Reshaping a nanobody against a BrnT family toxin

The target is a BrnT family toxin from Alphaproteobacteria, with this sequence: MALAAGGGYGDDTHAACPGWLAERICRNNFVVTTRFEWDPAKAASNLRKHGIGFESAVRVFADPFLLTAPDRVEGGELRWKAIGSIGDIAVLLVVHTITERDEDGREIEIVRIISARRADRTERRRYERESRPFRR

The starting nanobody, numbered sequentially along its chain, is: QVQLQESGGGLVQPGGSLRLSCAASGLTSSLNTMSWYRQAPGKERELVATTLSVGDITQYADSVKGRFTISRDNAKNTVSLQMNSLKPEDTAVYYCNLKALGRRGEYEYWGQGTQVTVSS

Here is the predicted structure of the unmutated complex.
Amino acid sequence: MALAAGGGYGDDTHAACPGWLAERICRNNFVVTTRFEWDPAKAASNLRKHGIGFESAVRVFADPFLLTAPDRVEGGELRWKAIGSIGDIAVLLVVHTITERDEDGREIEIVRIISARRADRTERRRYERESRPFRR
Amino acid sequence: QVQLQESGGGLVQPGGSLRLSCAASGLTSSLNTMSWYRQAPGKERELVATTLSVGDITQYADSVKGRFTISRDNAKNTVSLQMNSLKPEDTAVYYCNLKALGRRGEYEYWGQGTQVTVSS
Repeated sequence: MALAAGGGYGDDTHAACPGWLAERICRNNFVVTTRFEWDPAKAASNLRKHGIGFESAVRVFADPFLLTAPDRVEGGELRWKAIGSIGDIAVLLVVHTITERDEDGREIEIVRIISARRADRTERRRYERESRPFRR
Repeated sequence: QVQLQESGGGLVQPGGSLRLSCAASGLTSSLNTMSWYRQAPGKERELVATTLSVGDITQYADSVKGRFTISRDNAKNTVSLQMNSLKPEDTAVYYCNLKALGRRGEYEYWGQGTQVTVSS
């Protein structure tokens, strides 16, 4: 079972999976599965501040050119920054964590989205430089 | 330790088909992309197709859209590339790639490659 990932869709234990994730994550419980989660209040704040919804932000993880690096430890939690594209529209910087949760004897990887914004000029240049050789 | 093993390359006439397969062993992270790249002699390695471990998300290079299909079996950690309507310009070494995102960061793995030759 996957917990819902969505800015305004609540934080109860039965909230729906994001559409592009729902079929695989919610049904696949034999191997380590991945679930995206977030705080709805943070998602709302992020949308107001940056114009980026977290349901859109998770799409960077489908980018084969995703770049990741440690960001910082905050509240005892290691945060990562991920730079990736969502289609041909934007390059985003997404701050997230990855943790494990045991649910009913199954191990679930939880990717929690903390913030998302458009990559700045330097970040976008790095992303484009590292992906350029492979885009022919 | 992740290891990738490609298979299915070979010699085929123009218009023919081949199916490449890549099996990943040792994978402990569930969030990853598996991709096919190719490199023709004297050219840079280029992305051909990609699939994400969650969802039905795929991407293709423009040059192969409509002819190639990537598919994935997460239970076996295997990705396949069905290549139809092959052309001489598809001749290349095809490489399997896996990029995993785990608790300790990202990891990237490459297979050894399998040769595809399309010639009359």

Every structure and binding outcome here comes from computation, and none has been measured.

The first design combines S30→D and L31→Y in the binder's CDR1 with G55→E in CDR2. S30 hydrogen bonds to the target's T34 and E109, L31 rests against the target's T34 and F61, and G55 has no regular partner. The variant's predicted grip on the target is far looser than before, and it has no reliable bound structure. Aspartate may be repelled by E109 and tyrosine may be too large, but their effects cannot be separated. The starting sequence remains the reference, the best design so far and the one each new design builds on.

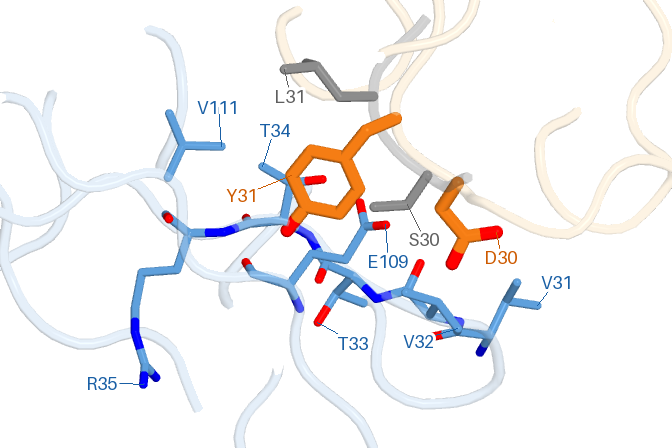
S30→D and L31→Y superimposed near the target's T34 and E109, with old side chains in gray, new ones in orange and target residues in blue. The close-ups each come from a single predicted structure, whose polar contacts are dashed; the discussion ignores those that don't recur across predictions.

Next comes L31→F alone, replacing the leucine that touches the target's T34 and F61. Introducing it sharply decreases predicted affinity, and no trustworthy complex emerges. Both side chains are hydrophobic, so the likely problem is shape: a flat, rigid ring may not fit where a branched leucine does.

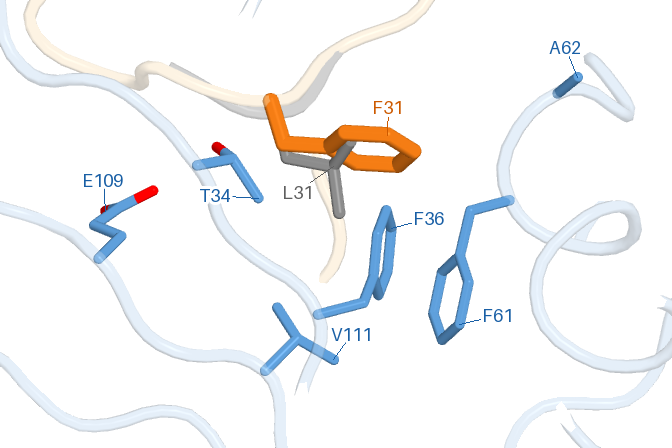
L31→F superimposed beside the target's T34, F36 and F61.

N32→Y changes the neighboring CDR1 residue, which has no consistent contact with the target. Carrying it, the binder is predicted to bind far better than the reference. The tyrosine has no consistent contact either, but the binder shifts, and its S30 gains hydrogen bonds involving the target's T33 and T34. The ring may support a useful loop shape, though the contacts do not establish this. This design becomes the reference.

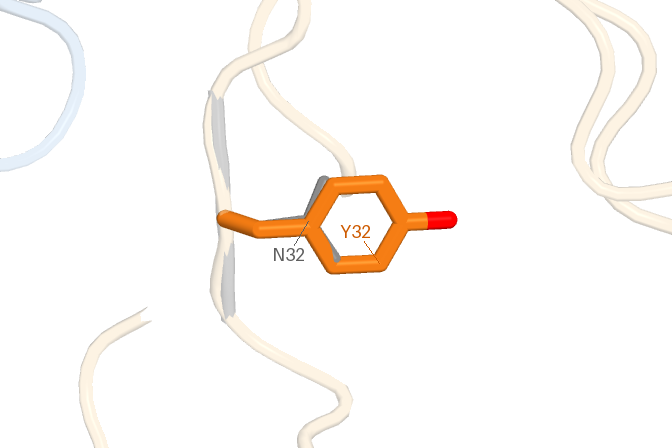
N32→Y superimposed, with no target residue near enough to draw.

The next design joins S30→H with S53→W and V54→Y in CDR2. S30 hydrogen bonds to the target's T33, T34 and E109, S53 has no regular partner, and V54 grazes the target's T34 and F36. As a variant of the reference, this is a much weaker binder in the model, with no dependable placement. Three rings now replace small side chains, so crowding is plausible, as is disruption of the serine's hydrogen bonds.

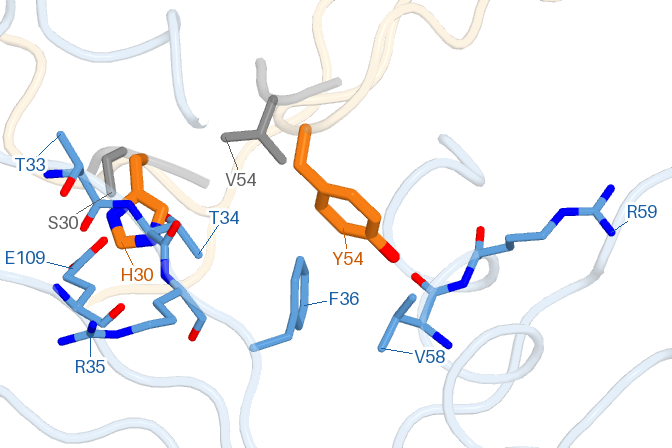
S30→H and V54→Y superimposed near the target's T34, F36 and E109.

G26→M in CDR1 comes together with T50→F and S53→Y in CDR2. Of the old residues, only T50 keeps contact with the target, lying against P64 in a loop. The predicted interaction suffers badly, and the binding arrangement is unresolved. Phenylalanine could be too large for the space beside that proline, though either of the other substitutions might contribute.

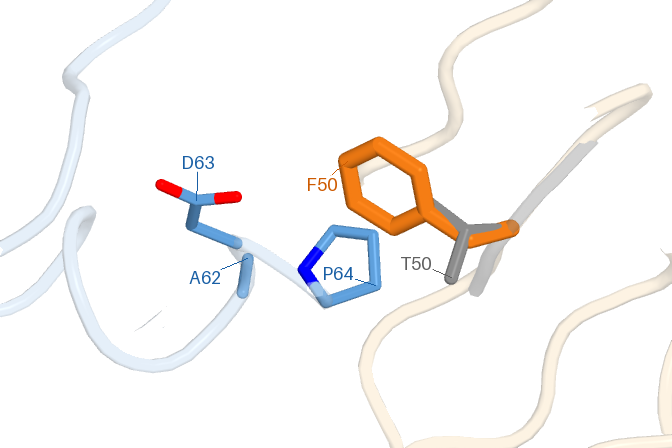
T50→F superimposed beside the target's A62, D63 and P64.

L31→F now returns on the reference containing Y32, where the leucine touches the target's F36 as well as T34 and F61. Predicted binding after the substitution is much weaker, again without a credible complex. The same result in two backgrounds supports the idea that this hydrophobic patch lacks room for a ring at position 31.

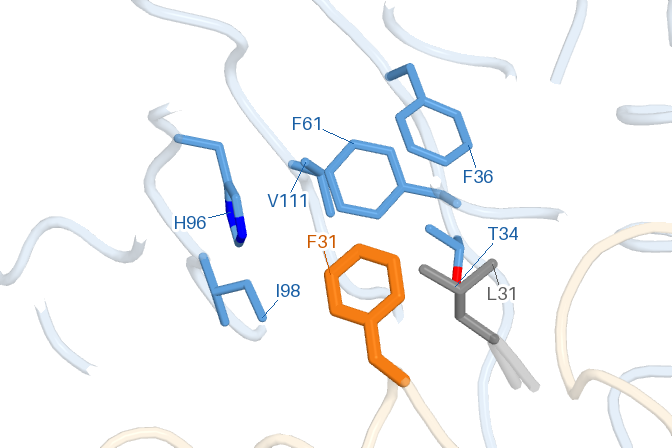
L31→F among the target's T34, F36 and F61.

R104→Y replaces a CDR3 arginine that only brushes the target's W80. The variant's computed grip is about as tight as before. Tyrosine could in principle stack with tryptophan, but its contact is just as faint. The position seems too peripheral for charge or aromaticity to matter much, and the reference keeps its arginine.

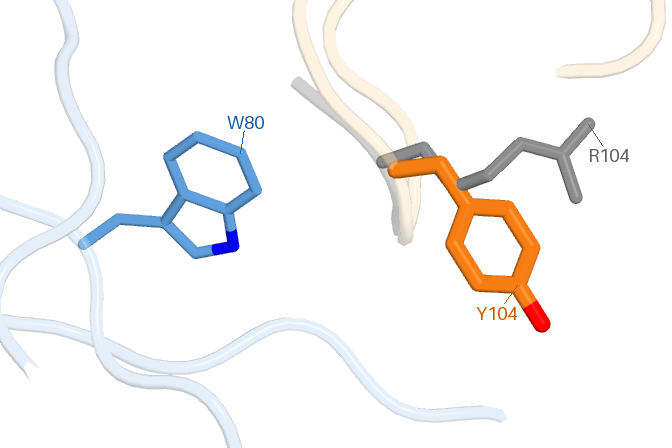
R104→Y beside the target's W80.

Another design combines S30→W, Q59→A in CDR2 and G102→S in CDR3. S30 holds its hydrogen bonds around the target's T34 and E109, Q59 bonds to the backbone of the target's A62, and G102 skims the target's I98. Introducing these greatly decreases modelled affinity and leaves the binder's position uncertain. Alanine has no side-chain group for hydrogen bonding, and tryptophan is unlikely to reproduce serine's geometry, so two polar attachments may be lost together.

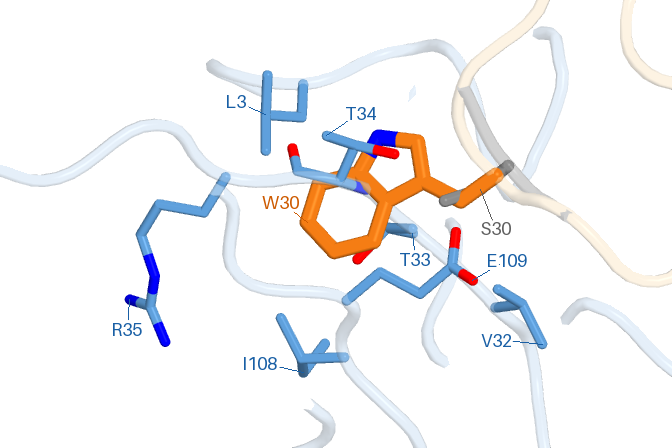
S30→W superimposed near the target's T33, T34 and E109.

S29→G removes the side chain of a CDR1 residue in light contact with the target's E109. Carrying it, the binder is expected to bind far worse than the reference. The light contact survives, but the binder moves and its L31 loses the target's F36. Glycine gives a backbone more freedom, which may unsettle the loop presenting S30 and L31.

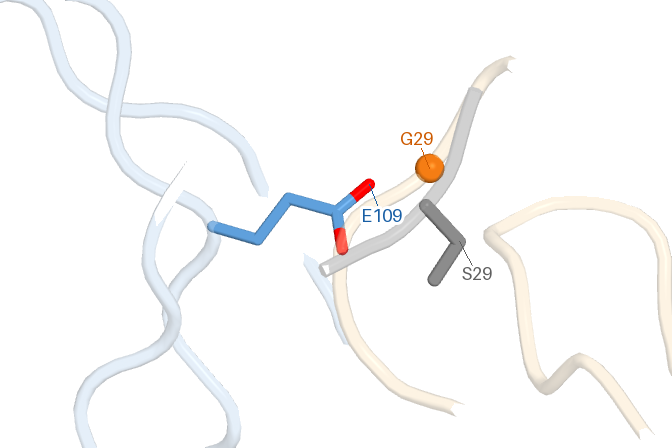
S29→G beside the target's E109.

S35→N enlarges a residue at the end of CDR1 that just reaches the target's P64. As a variant of the reference, it is a much weaker binder by prediction. Asparagine makes fuller contact with P64, and the binder shifts. That added contact does not explain the loss. Perhaps a larger polar group against a nonpolar proline pushes the binder out of its preferred position.

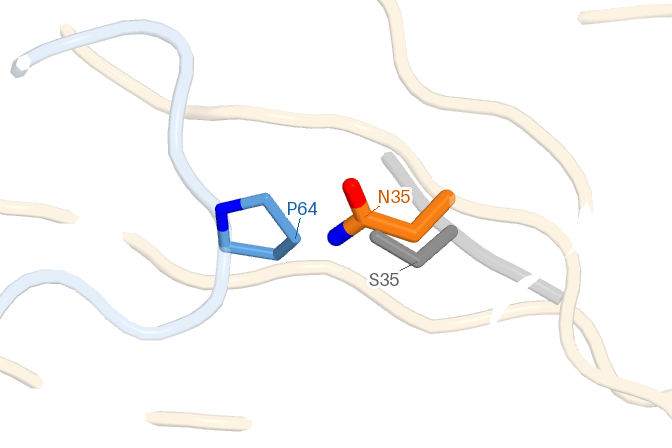
S35→N beside the target's P64.

S30→A removes only the hydroxyl from the serine bonded to the target's T33, T34 and E109. The predicted interaction suffers, though less severely than in the earlier designs that changed this residue. Alanine touches the target's V32, T33 and E109 and keeps a backbone hydrogen bond to T34, but the other hydrogen bonds disappear. The binder shifts, bringing its V54 against T34. A small side chain appears to fit here, while the hydroxyl probably adds attachments that packing cannot replace.

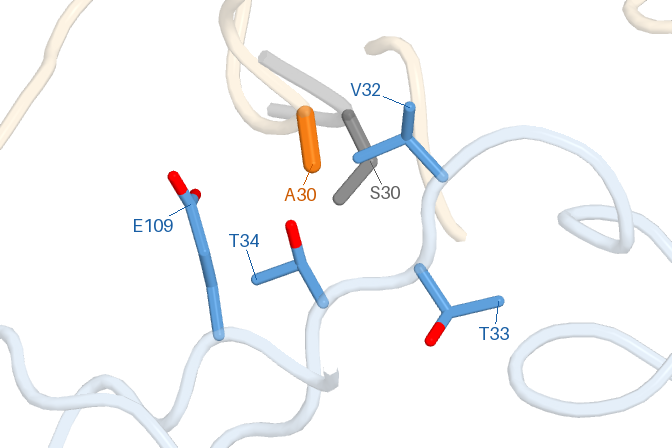
S30→A among the target's V32, T33, T34 and E109.

R103→P changes a CDR3 arginine that lies along the target's I98, T99 and E100 and forms a salt bridge with E100. Computed binding afterward is much weaker. Proline still touches I98 and E100, but the salt bridge is gone. As the binder shifts, its V54 gains the target's F36 while its L31 loses both F36 and F61. The missing charge and proline's constraint on the backbone could each be responsible.

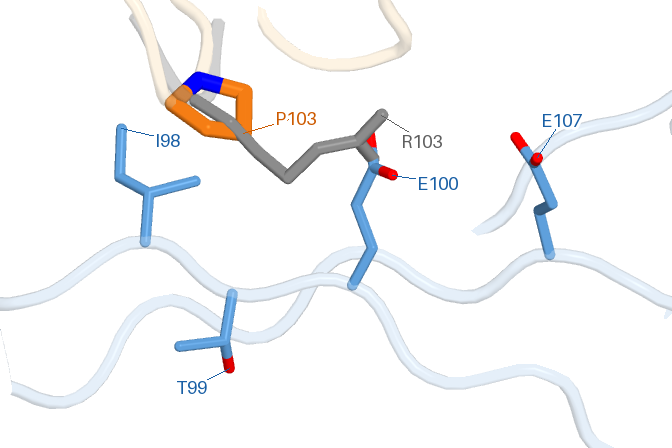
R103→P beside the target's I98, T99 and E100.

L31→W, V54→M and Q59→Y are tried together. L31 sits against the target's T34, F36 and F61, V54 lightly meets T34 and F36, and Q59 bonds to the backbone of the target's A62. The variant's predicted grip is far looser than before, with no convincing bound structure. This fits the other results for aromatic residues at position 31, although the two accompanying substitutions prevent a firm attribution.

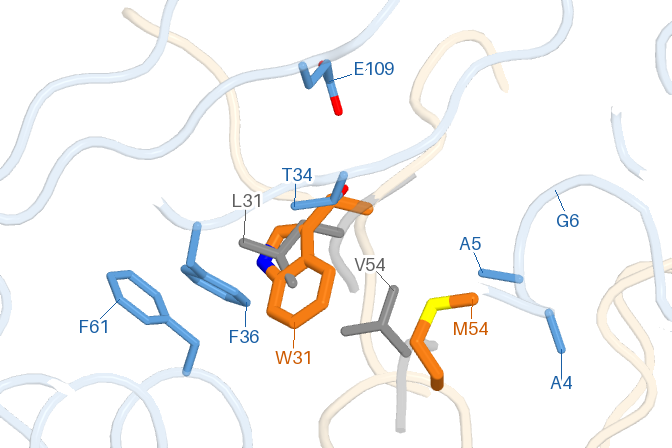
L31→W and V54→M superimposed near the target's T34, F36 and F61.

G55→L adds a side chain at a CDR2 position with no lasting target contact. Introducing it increases predicted affinity. The leucine settles against the target's F36, and the binder shifts so that its V54 also meets F36 and its I57 reaches the target's R59, while its L31 loses F36. Covering the phenylalanine with hydrophobic side chains from CDR2 probably outweighs that loss. This design, with Y32 and L55, becomes the reference.

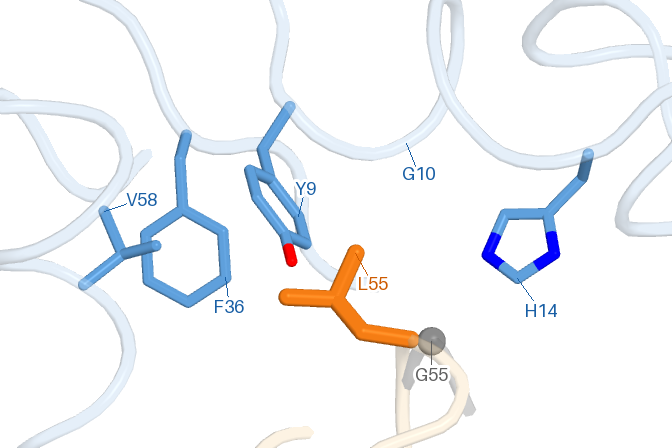
G55→L superimposed near the target's F36 and V58.

T58→I changes another CDR2 residue that has no regular partner on the target. Carrying it, the binder is predicted to bind much like the reference. Isoleucine finds no partner either, which suggests that extra hydrophobic surface does little when it has nothing to cover. The threonine stays.

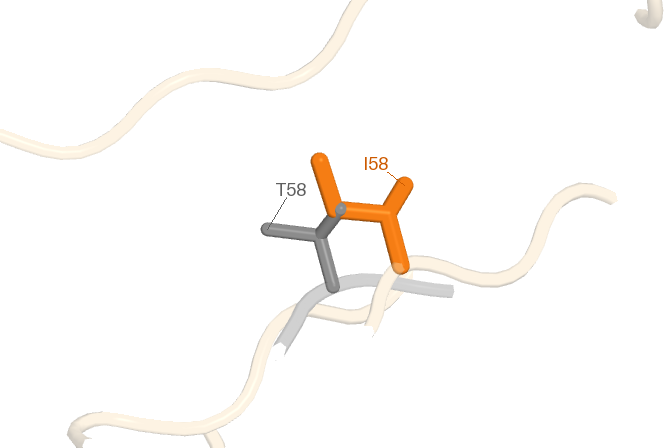
T58→I, with no target residue close enough to show.

The next design combines S35→V, D56→N in CDR2 and G105→F in CDR3. S35 grazes the target's P64, G105 grazes the target's W80, and D56 makes no consistent contact. As a variant of the reference, it is expected to be a much weaker binder, and it cannot be placed reliably. Valine might crowd P64, as asparagine may have, or phenylalanine might disturb a turn that needs glycine. Neither explanation is tested alone.

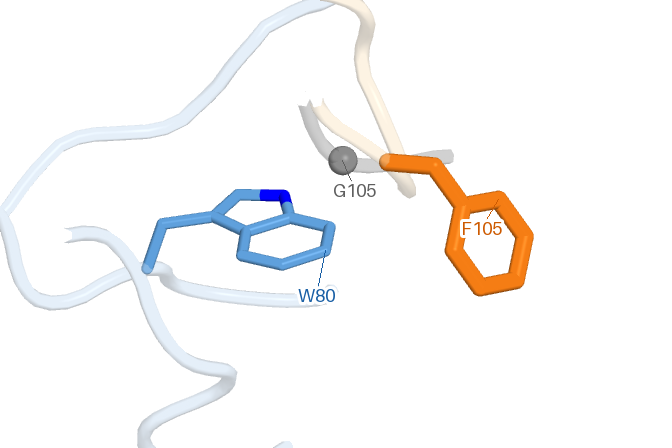
G105→F superimposed beside the target's W80.

L52→F in CDR2 is joined by L101→F and E106→Q in CDR3. L52 lies against the target's F61 and A62, L101 touches the target's F61, T68 and I98, and E106 brushes the target's L66 and T68. The predicted interaction benefits. F52 keeps both contacts and adds F36, which the binder's L55 loses as the binder shifts. F101 now rests on L66 and T68, while Q106 remains peripheral. A ring spanning the target's F36 and F61 is a plausible source of the gain, but no substitution is isolated. All three are kept.

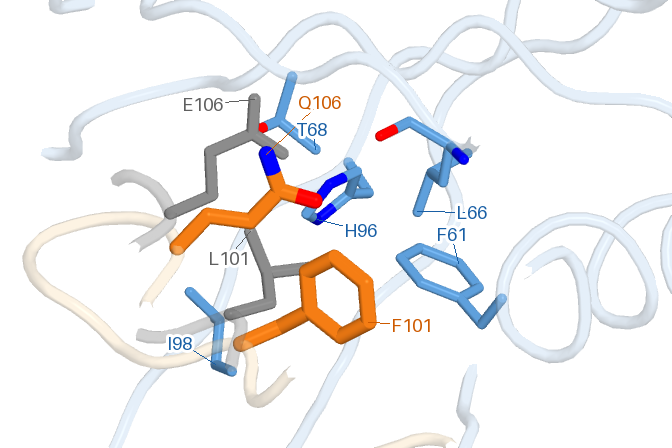
L101→F and E106→Q near the target's F61, L66, T68 and I98.

That design is the best overall. It carries N32→Y, L52→F, G55→L, L101→F and E106→Q, has a confidently modelled interface, and is predicted to bind far better than the starting nanobody.

Its sequence is: QVQLQESGGGLVQPGGSLRLSCAASGLTSSLYTMSWYRQAPGKERELVATTFSVLDITQYADSVKGRFTISRDNAKNTVSLQMNSLKPEDTAVYYCNLKAFGRRGQYEYWGQGTQVTVSS

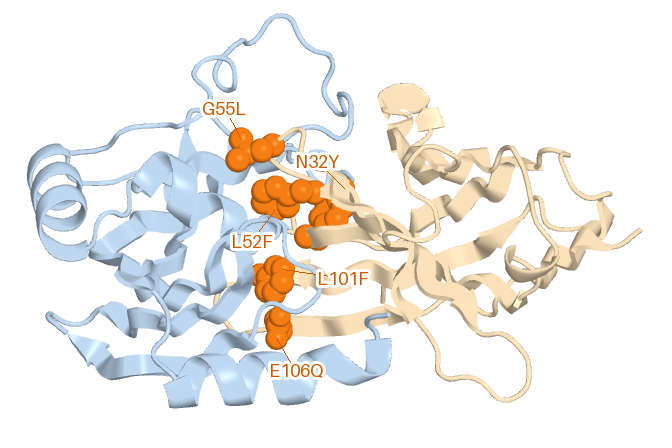
The whole complex, with the target in pale blue, the binder in pale orange and side chains that differ from the start as orange spheres.

For this target, the predictions favor a hydrophobic center flanked by precise polar contacts. The binder's L31, F52 and V54 cover the patch formed by the target's T34, F36 and F61, with leucine preferred to a ring at position 31. On one side, a small hydroxyl-bearing residue at binder position 30 bonds to the target's T34 and E109. In CDR3, the favored design has a hydrophobic residue at 101 against the target's L66 and T68, and a positive R103 paired with the target's E100.

The binder's Q59 and K99 bond to the target's backbone at A62 and P64, and its T50 lies against P64. Its framework also takes part, with Y37 and L47 meeting the target's F65 and F134, and E46 forming a salt bridge with the target's R136. None of these residues was varied alone, so their importance is inferred from the structure.

The predictions also favor tyrosine at binder position 32 and leucine at 55, although neither keeps a steady target contact in the best design, and they are largely indifferent to the substitutions tried at 58 and 104. They weigh against glycine at 29, losing the hydroxyl at 30, aromatic residues at 31, enlarging S35 and proline at 103. Added bulk looks most promising in CDR2, where it can reach the target's F36.